# An antibody Fv against a bacterial ABM domain-containing protein

The target, a bacterial ABM domain-containing protein: MHRIAKIKVDAKQLDVYKSLLNEQMNTAIKVEPGVLSYTAVADKKDATSIIIFEVYASVEAYQSHILTPHFKKYKDAVKDMVLSLELIDTDVVCQAKKENF

The starting Fv: VH: QVQLQQSGPRLVRPSQTLSLTCAISGDSVNSKIVPYSWIRQSPSRGLEWLGRTYFLSPWKNEYAVSVKSRITVNPDTSRNQFTLQLNSVTPEDTALYYCARPNGQGLANIFSYWGQGTLVTVSS VL: QSALTQPASVSGSPGQSITISCTGTSSDVVDLDYATWYQQHPDKAPKVLLYMVDQRASGVSSRFSGSKSGNTASLTISGLQAEDQADYHCSSLEDIDLVVFGGGTKLTVL

The two are predicted to dock like this:
């Protein structure tokens, strides 16, 4: 399951938001075998526009992820920092990386 | 259906290396999302998680602090198995050893599949 | 020593409710929001009962329930039956070793 999240963040809370996002993402990778990859990037022209590339092993892995304590804590903590959220379900066109990347 | 089958010697002398093998059927040891663990059980310490291996290109290993200096967990994709190697054993390492894995959908401490257990005695 | 403390034994009579506690030595080390409970009968591997404090594994009776208060997770068995006589282990996640277990509790049904 490959997904894109587009997030617009309140500029006054951006540093706090990024810290909370980083904590949630690293926790999920460490303790959820079904969470395969996260890449979060910010637009160089607008640091409040964040795009996350998300890879889950299955729809069931994603459904388990959103019920975890670390995800729920993140969602609750950032609810007033997120100005907009768009979730885009995707089909893979290509996925290539070097062996040791 | 996933099954884990253990093998290895049941008696090891102090200072030697304890080596156990866990053969996997119904899954692959190099499954991207599934770590394979060794857990031991003794009357004095109960269950102890020792370490795990999993494939995220490259292979990753994580070990409990208490054994980190003496433990290696090695995958073997050609035989679809993984091994425990515990160096410099003492009688304190006498225990019932299990291999185990979580389901691929939940958390790392939710072990759904277990081997049959191997009682290893460390004695001269 | 385990970062999780359980009573060594508990007992109860058929039809009663019993509770087994699992206490972390420090909330900064062990997060009991990830508390998992296992049942182990003699000569068998442990079986998952509950995870994330109160979520029952597939096929587990509703007589098994879980809770958390402060730094203590609890397993409650209601309507105690003879087959509930077993060892019970709690587990959670910690930052350094990832997986920790309590010392185990032997439940005797009188």
């Amino acid at each position: 399951m490959h997904r894109i999240a587009k997030i617009k963040v309140d500029a006054k809370q951006l540093d706090v938001y990024k810290s909370l996002l980083n904590e949630q993402m690293n926790t999920a990778i460490k303790v959820e075998p079904g969470v395969l990859s996260y890449t979060a990037v910010a637009d160089k022209k607008d640091a409040t526009s964040i795009i996350i590339f998300e890879v889950y092993a299955s729809v069931e892995a994603y459904q388990s992820h959103i019920l975890t304590p670390h995800f729920k804590k993140y969602k609750d903590a950032v609810k007033d920092m997120v100005l907009s959220l768009e979730l885009i379900d995707t089909d893979v066109v290509c996925q290539a990386k070097k062996e040791n990347f | 259906q996933v099954q884990l089958q253990q093998s290895g010697p049941r008696l090891v002398r102090p200072s030697q290396t304890l080596s156990l093998t866990c053969a996997i059927s119904g899954d692959s040891v190099n499954s991207k999302i599934v770590p394979y663990s060794w857990i031991r059980q003794s009357p004095s310490r109960g269950l102890e998680w020792l370490g795990r291996t999993y494939f995220l290109s490259p292979w990753k290993n994580e070990y409990a602090v208490s054994v980190k200096s003496r433990i290696t967990v090695n995958p073997d994709t050609s035989r679809n198995q993984f091994t425990l190697q515990l160096n410099s054993v003492t009688p304190e390492d006498t225990a019932l050893y299990y291999c185990a894995r979580p389901n691929g959908q939940g958390l790392a401490n939710i072990f759904s599949y277990w081997g049959q257990g191997t009682l290893v005695t460390v004695s001269s | 020593q385990s970062a999780l403390t359980q009573p060594a034994s508990v007992s109860g009579s058929p039809g009663q409710s019993i509770t087994i506690s699992c206490t972390g030595t420090s909330s900064d080390v062990v997060d009991l929001d990830y508390a998992t409970w296992y049942q182990q009968h003699p000569d068998k591997a442990p079986k998952v009962l509950l995870y994330m404090v109160d979520q029952r594994a597939s096929g587990v009776s509703s007589r098994f329930s879980g809770s958390k208060s402060g730094n203590t997770a609890s397993l409650t068995i209601s309507g105690l039956q003879a087959e509930d006589q077993a060892d019970y282990h709690c587990s959670s996640l910690e930052d350094i070793d990832l997986v920790v277990f309590g010392g185990g509790t032997k439940l005797t049904v009188l």

Numbering is sequential along each chain. Fv residues are marked heavy or light, and all others belong to the target. In the starting model, the heavy chain meets the target around Lys30 to Leu36 and Ala57 to Ser64, while the light chain reaches Val31 and a helical patch bearing Pro69, His70 and Lys73.

No experiment stands behind these structures or binding outcomes; all are predictions. Each mutant is made from, and compared with, the best design so far, and its swaps carry forward only where stated.

1. Under light L93D, the predicted interface becomes much weaker. Light Leu93, in CDR-L3, rests against target Val31, whereas the mutant cannot be placed reliably on the target. A carboxylate is costly to strip of water and probably makes a poor neighbour for valine.

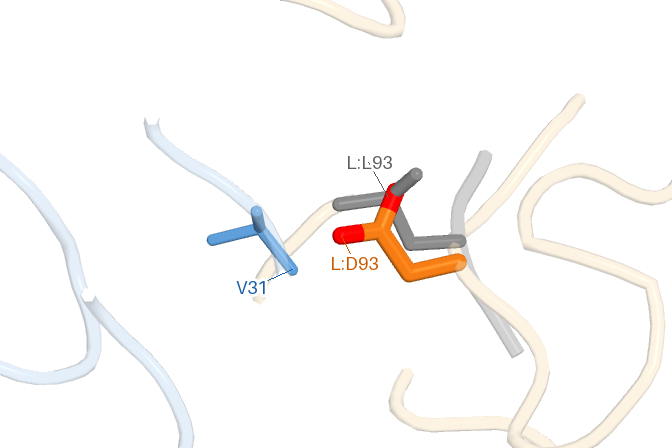
Light L93D beside target Val31, with the old side chain gray, the new one orange and the target blue. Each close-up shows one of several predicted models, with close polar atoms joined by dashes; only those that persist from model to model count as bonds in the text.

2. Given light D33Y, predicted binding drops. Light Asp33, in CDR-L1, lies against target Pro69 and forms a salt bridge with Lys73. The mutant's pose is uncertain, but a small acidic side chain seems to suit this spot better than a bulky neutral ring.

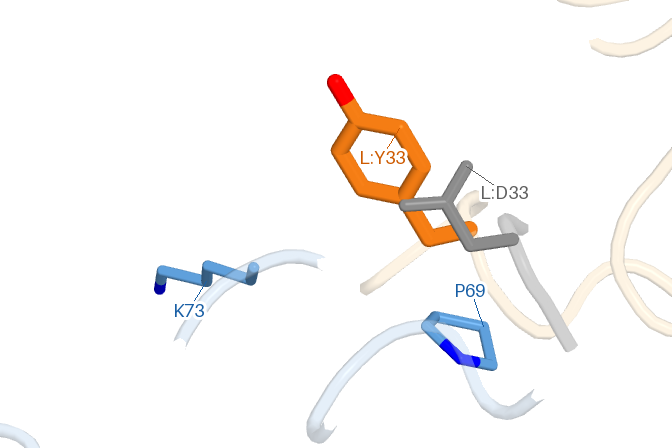
Light D33Y with target Pro69 and Lys73.

3. The mutant combining heavy Q105M and L107K has much lower computed affinity. In CDR-H3, heavy Gln105 hydrogen-bonds to target Ser58 and the Ala61 backbone, and through its own backbone to Ser64. Heavy Leu107 only grazes the target. No dependable pose emerges afterwards, and neither swap can be blamed alone.

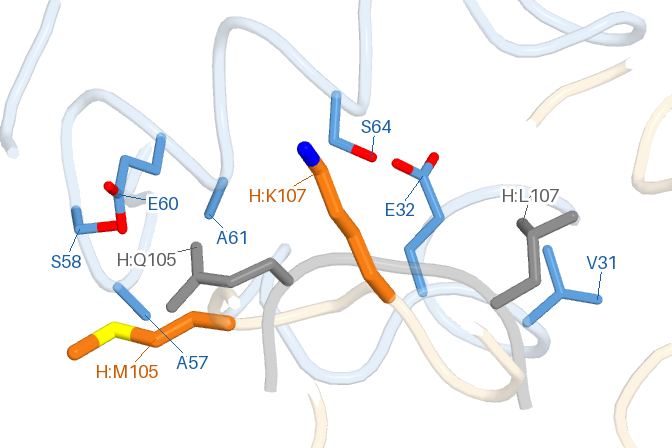
Heavy Q105M and L107K with target Val31, Glu32, Ser58, Ala61 and Ser64.

4. With heavy Q105H, the modelled interface is neither clearly stronger nor weaker. Histidine gives up the bonds to target Ser58 and Ala61, keeps the backbone bond to Ser64 and leans on Glu60. The lost bonds appear dispensable, or else the new packing offsets them.

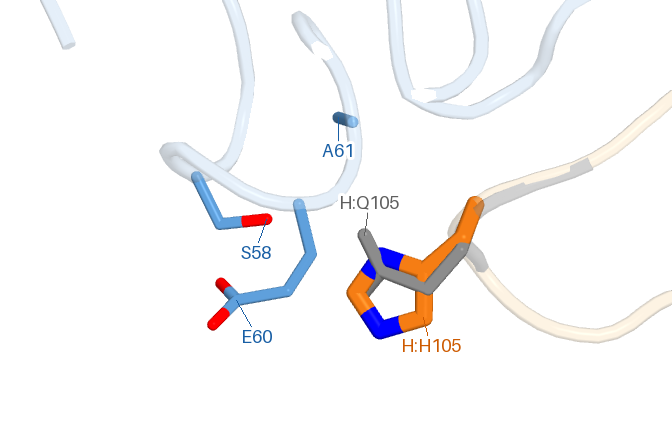
Heavy Q105H with target Ser58, Glu60 and Ala61.

5. Binding with light Y34H is expected to drop. Light Tyr34, in CDR-L1, covers target Pro69 and hydrogen-bonds to His70. The mutant's placement is doubtful, but its smaller, more polar ring may be unable to do both jobs.

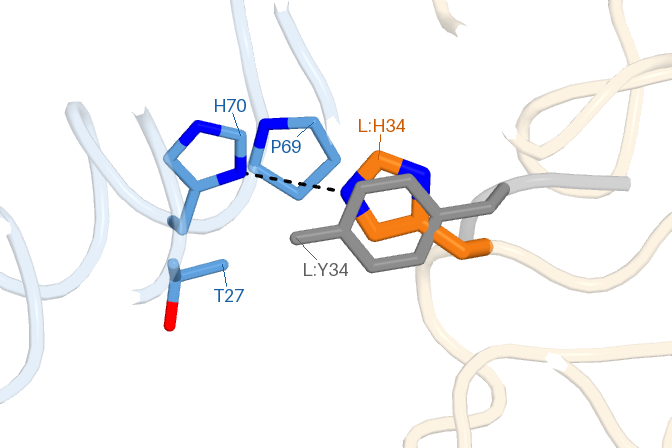
Light Y34H with target Thr27, Pro69 and His70.

6. The heavy R52Y mutant roughly maintains its predicted affinity. Heavy Arg52, in CDR-H2, donates a hydrogen bond to the backbone of target Lys30, while tyrosine finds no lasting contact. That bond apparently contributes little.

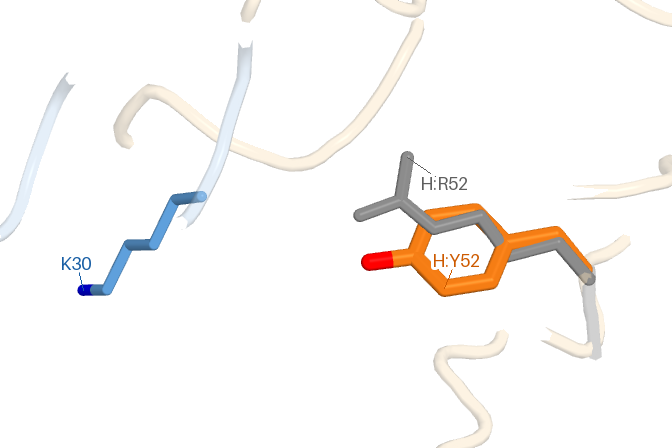
Heavy R52Y with target Lys30.

7. Under heavy L107I, the computed interface weakens. Leucine merely brushes the target, whereas isoleucine presses against Val31 and Thr68, and the backbone bond from heavy Gln105 to Ser64 disappears. Branching nearer the main chain may disturb CDR-H3 at a cost that closer packing does not repay.

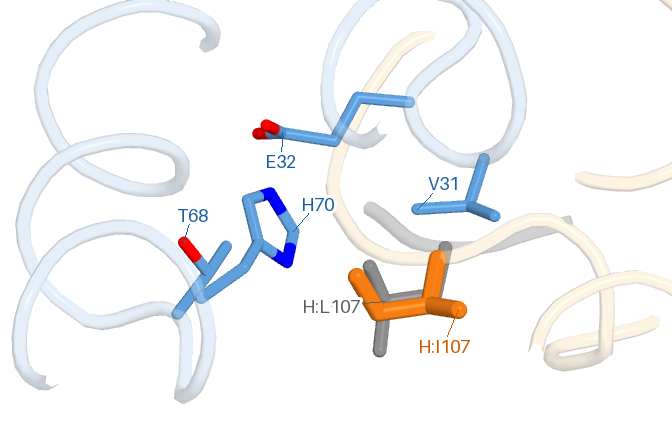
Heavy L107I with target Val31, Glu32, Thr68 and His70.

8. Given light M52T and D95L together, predicted binding falls. Light Thr52, in CDR-L2, retains methionine's contact with target Pro69. In CDR-L3, light Asp95 has no regular partner, but light Leu95 and Glu94 both bond to Lys30 through their backbones. CDR-H3 gains packing against Gly34 and Val31, while heavy Gln105 loses its bond to Ser64. These contacts do not readily explain the decline.

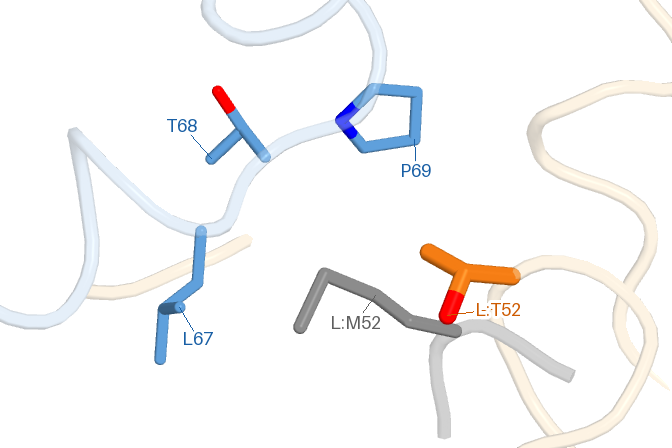
Light M52T with target Leu67, Thr68 and Pro69.

9. The mutant with heavy P35F and L56R has increased predicted affinity. Heavy Phe35, in CDR-H1, sits against target Pro33 as the proline does, though heavy Ile33 loses its contact there. In CDR-H2, heavy Leu56 scarcely reaches Leu36, whereas arginine hydrogen-bonds to the backbone of Pro33 and Val35. A long donor plausibly suits these loop carbonyls, but the credit cannot be divided. Both swaps carry forward.

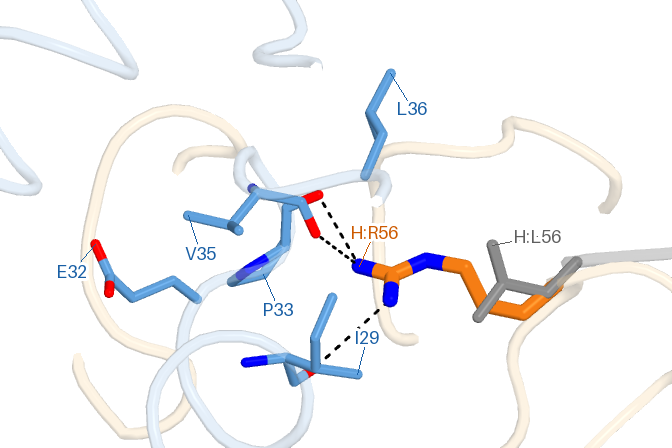
Heavy L56R with target Ile29, Glu32, Pro33, Val35 and Leu36.

10. With heavy F35L and light D33M, the modelled interface becomes much weaker. Heavy Leu35 still meets target Pro33, and light Met33 still meets Pro69. An aromatic ring and a negative charge are removed together, and the unchanged contacts do not show which matters.

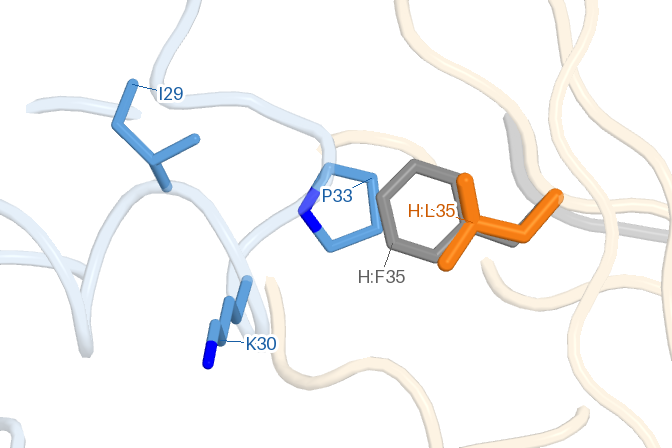
Heavy F35L with target Ile29, Lys30 and Pro33.

11. Binding, given heavy Q105G and G106T, is predicted to drop. Heavy Gly105 lacks glutamine's bonds to target Ser58, Ala61 and Ser64, and heavy Thr106 skims the surface just as the glycine it replaces does. Either the uncompensated loss of contact or altered loop flexibility could be responsible.

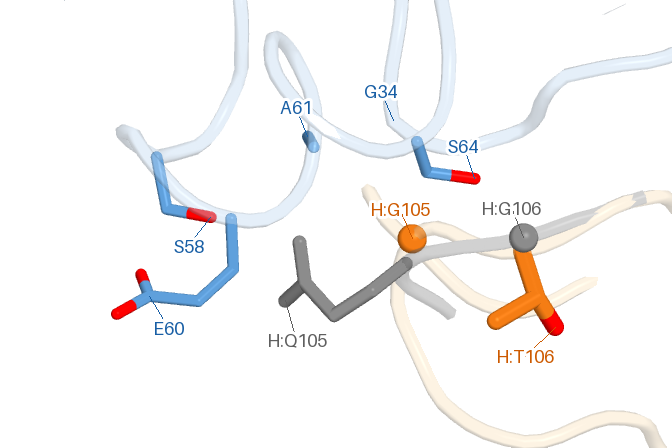
Heavy Q105G and G106T with target Gly34, Ser58, Glu60, Ala61 and Ser64.

12. The light D97E mutant's computed affinity is about unchanged. Light Asp97, in CDR-L3, lies against target Lys30, and the longer glutamate forms a salt bridge with it. The costs of shedding water and ordering flexible side chains may cancel that attraction. Aspartate stays.

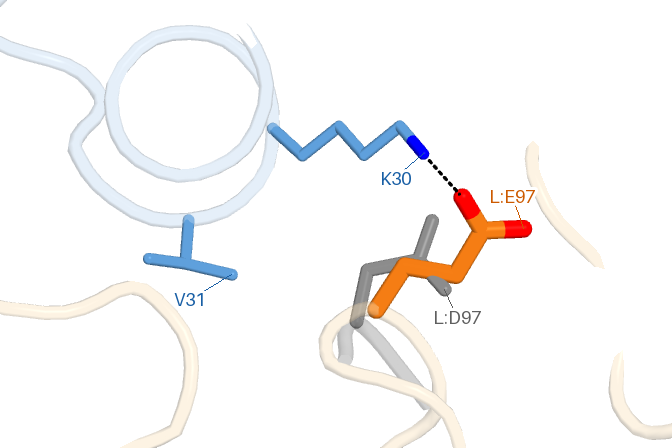
Light D97E with target Lys30 and Val31.

13. Under light D33M alone, the predicted interface becomes much weaker. This swap could therefore account for mutant 10, leaving the effect of heavy F35L unknown. Contacts offer no explanation: both residues touch target Pro69, and the best design so far shows no salt bridge from here to Lys73. Together with light D33Y, however, the result suggests that aspartate's charge or compactness matters.

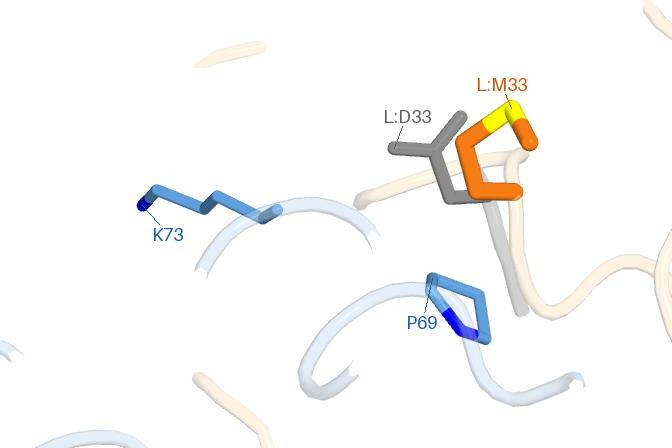
Light D33M with target Pro69 and Lys73.

14. Given heavy G104S, predicted binding rises. In the best design so far, heavy Gly104 of CDR-H3 only brushes target Pro33 and Gly34. Serine makes the backbone-to-backbone hydrogen bond with Gly34 also seen in the starting model, perhaps by steadying the loop. Heavy Phe35 gains contact with Lys30, and heavy Arg52 and Arg56 bond to the backbones of Lys30 and Glu32 respectively, although heavy Gln105 loses its bond to Ser64. The swap carries forward.

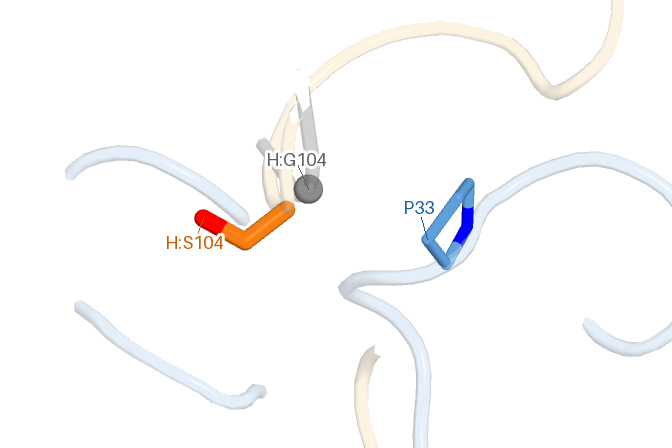
Heavy G104S with target Pro33.

15. The light L93F mutant's expected affinity increases. Phenylalanine, like leucine, rests on target Val31, while the contacts just gained by heavy Phe35, Arg52 and Arg56 disappear. A broader nonpolar face probably covers the valine better, a reading consistent with the large loss for aspartate. The swap is kept.

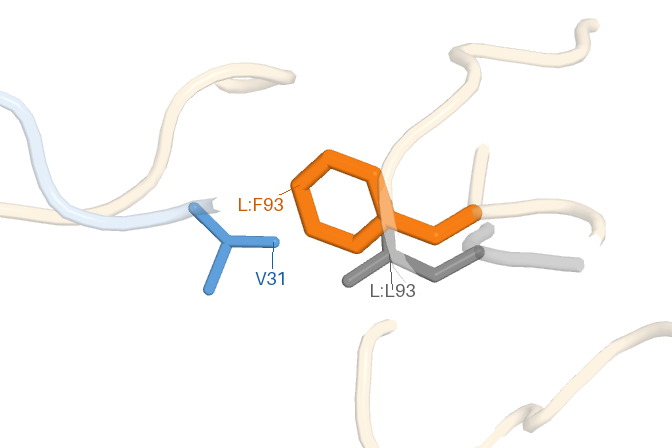
Light L93F with target Val31.

The best design overall combines heavy P35F, L56R and G104S with light L93F, and is predicted to bind far better than the start.

Its sequence: VH: QVQLQQSGPRLVRPSQTLSLTCAISGDSVNSKIVFYSWIRQSPSRGLEWLGRTYFRSPWKNEYAVSVKSRITVNPDTSRNQFTLQLNSVTPEDTALYYCARPNSQGLANIFSYWGQGTLVTVSS VL: QSALTQPASVSGSPGQSITISCTGTSSDVVDLDYATWYQQHPDKAPKVLLYMVDQRASGVSSRFSGSKSGNTASLTISGLQAEDQADYHCSSFEDIDLVVFGGGTKLTVL

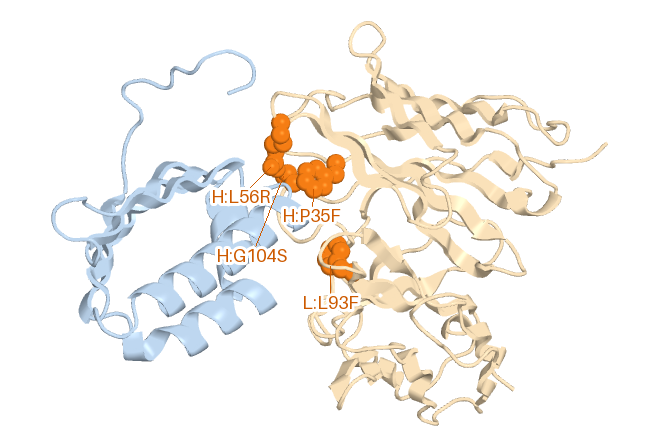
The final complex, with the target pale blue, the Fv pale orange and side chains that differ from the start as orange spheres.

The predictions favor nonpolar cover for target Val31, supplied by heavy Ala108 and by light position 93, where phenylalanine outranks leucine. Along the adjoining loop they favor hydrogen bonds to the target's backbone: heavy Ala108 pairs with Val31, heavy Ser104 with Gly34, and heavy Arg56, whose benefit is seen only together with heavy Phe35, with Pro33. At target Pro69 and His70, they favor the small, acidic light Asp33 beside the aromatic, hydrogen-bonding light Tyr34.

There is latitude for tyrosine at heavy 52, histidine at heavy 105 and glutamate at light 97. The swaps to avoid, on these predictions, are aspartate at light 93, larger neutral residues at light 33, histidine at light 34 and isoleucine at heavy 107, along with the pairs heavy Q105M and L107K, heavy Q105G and G106T, and light M52T and D95L.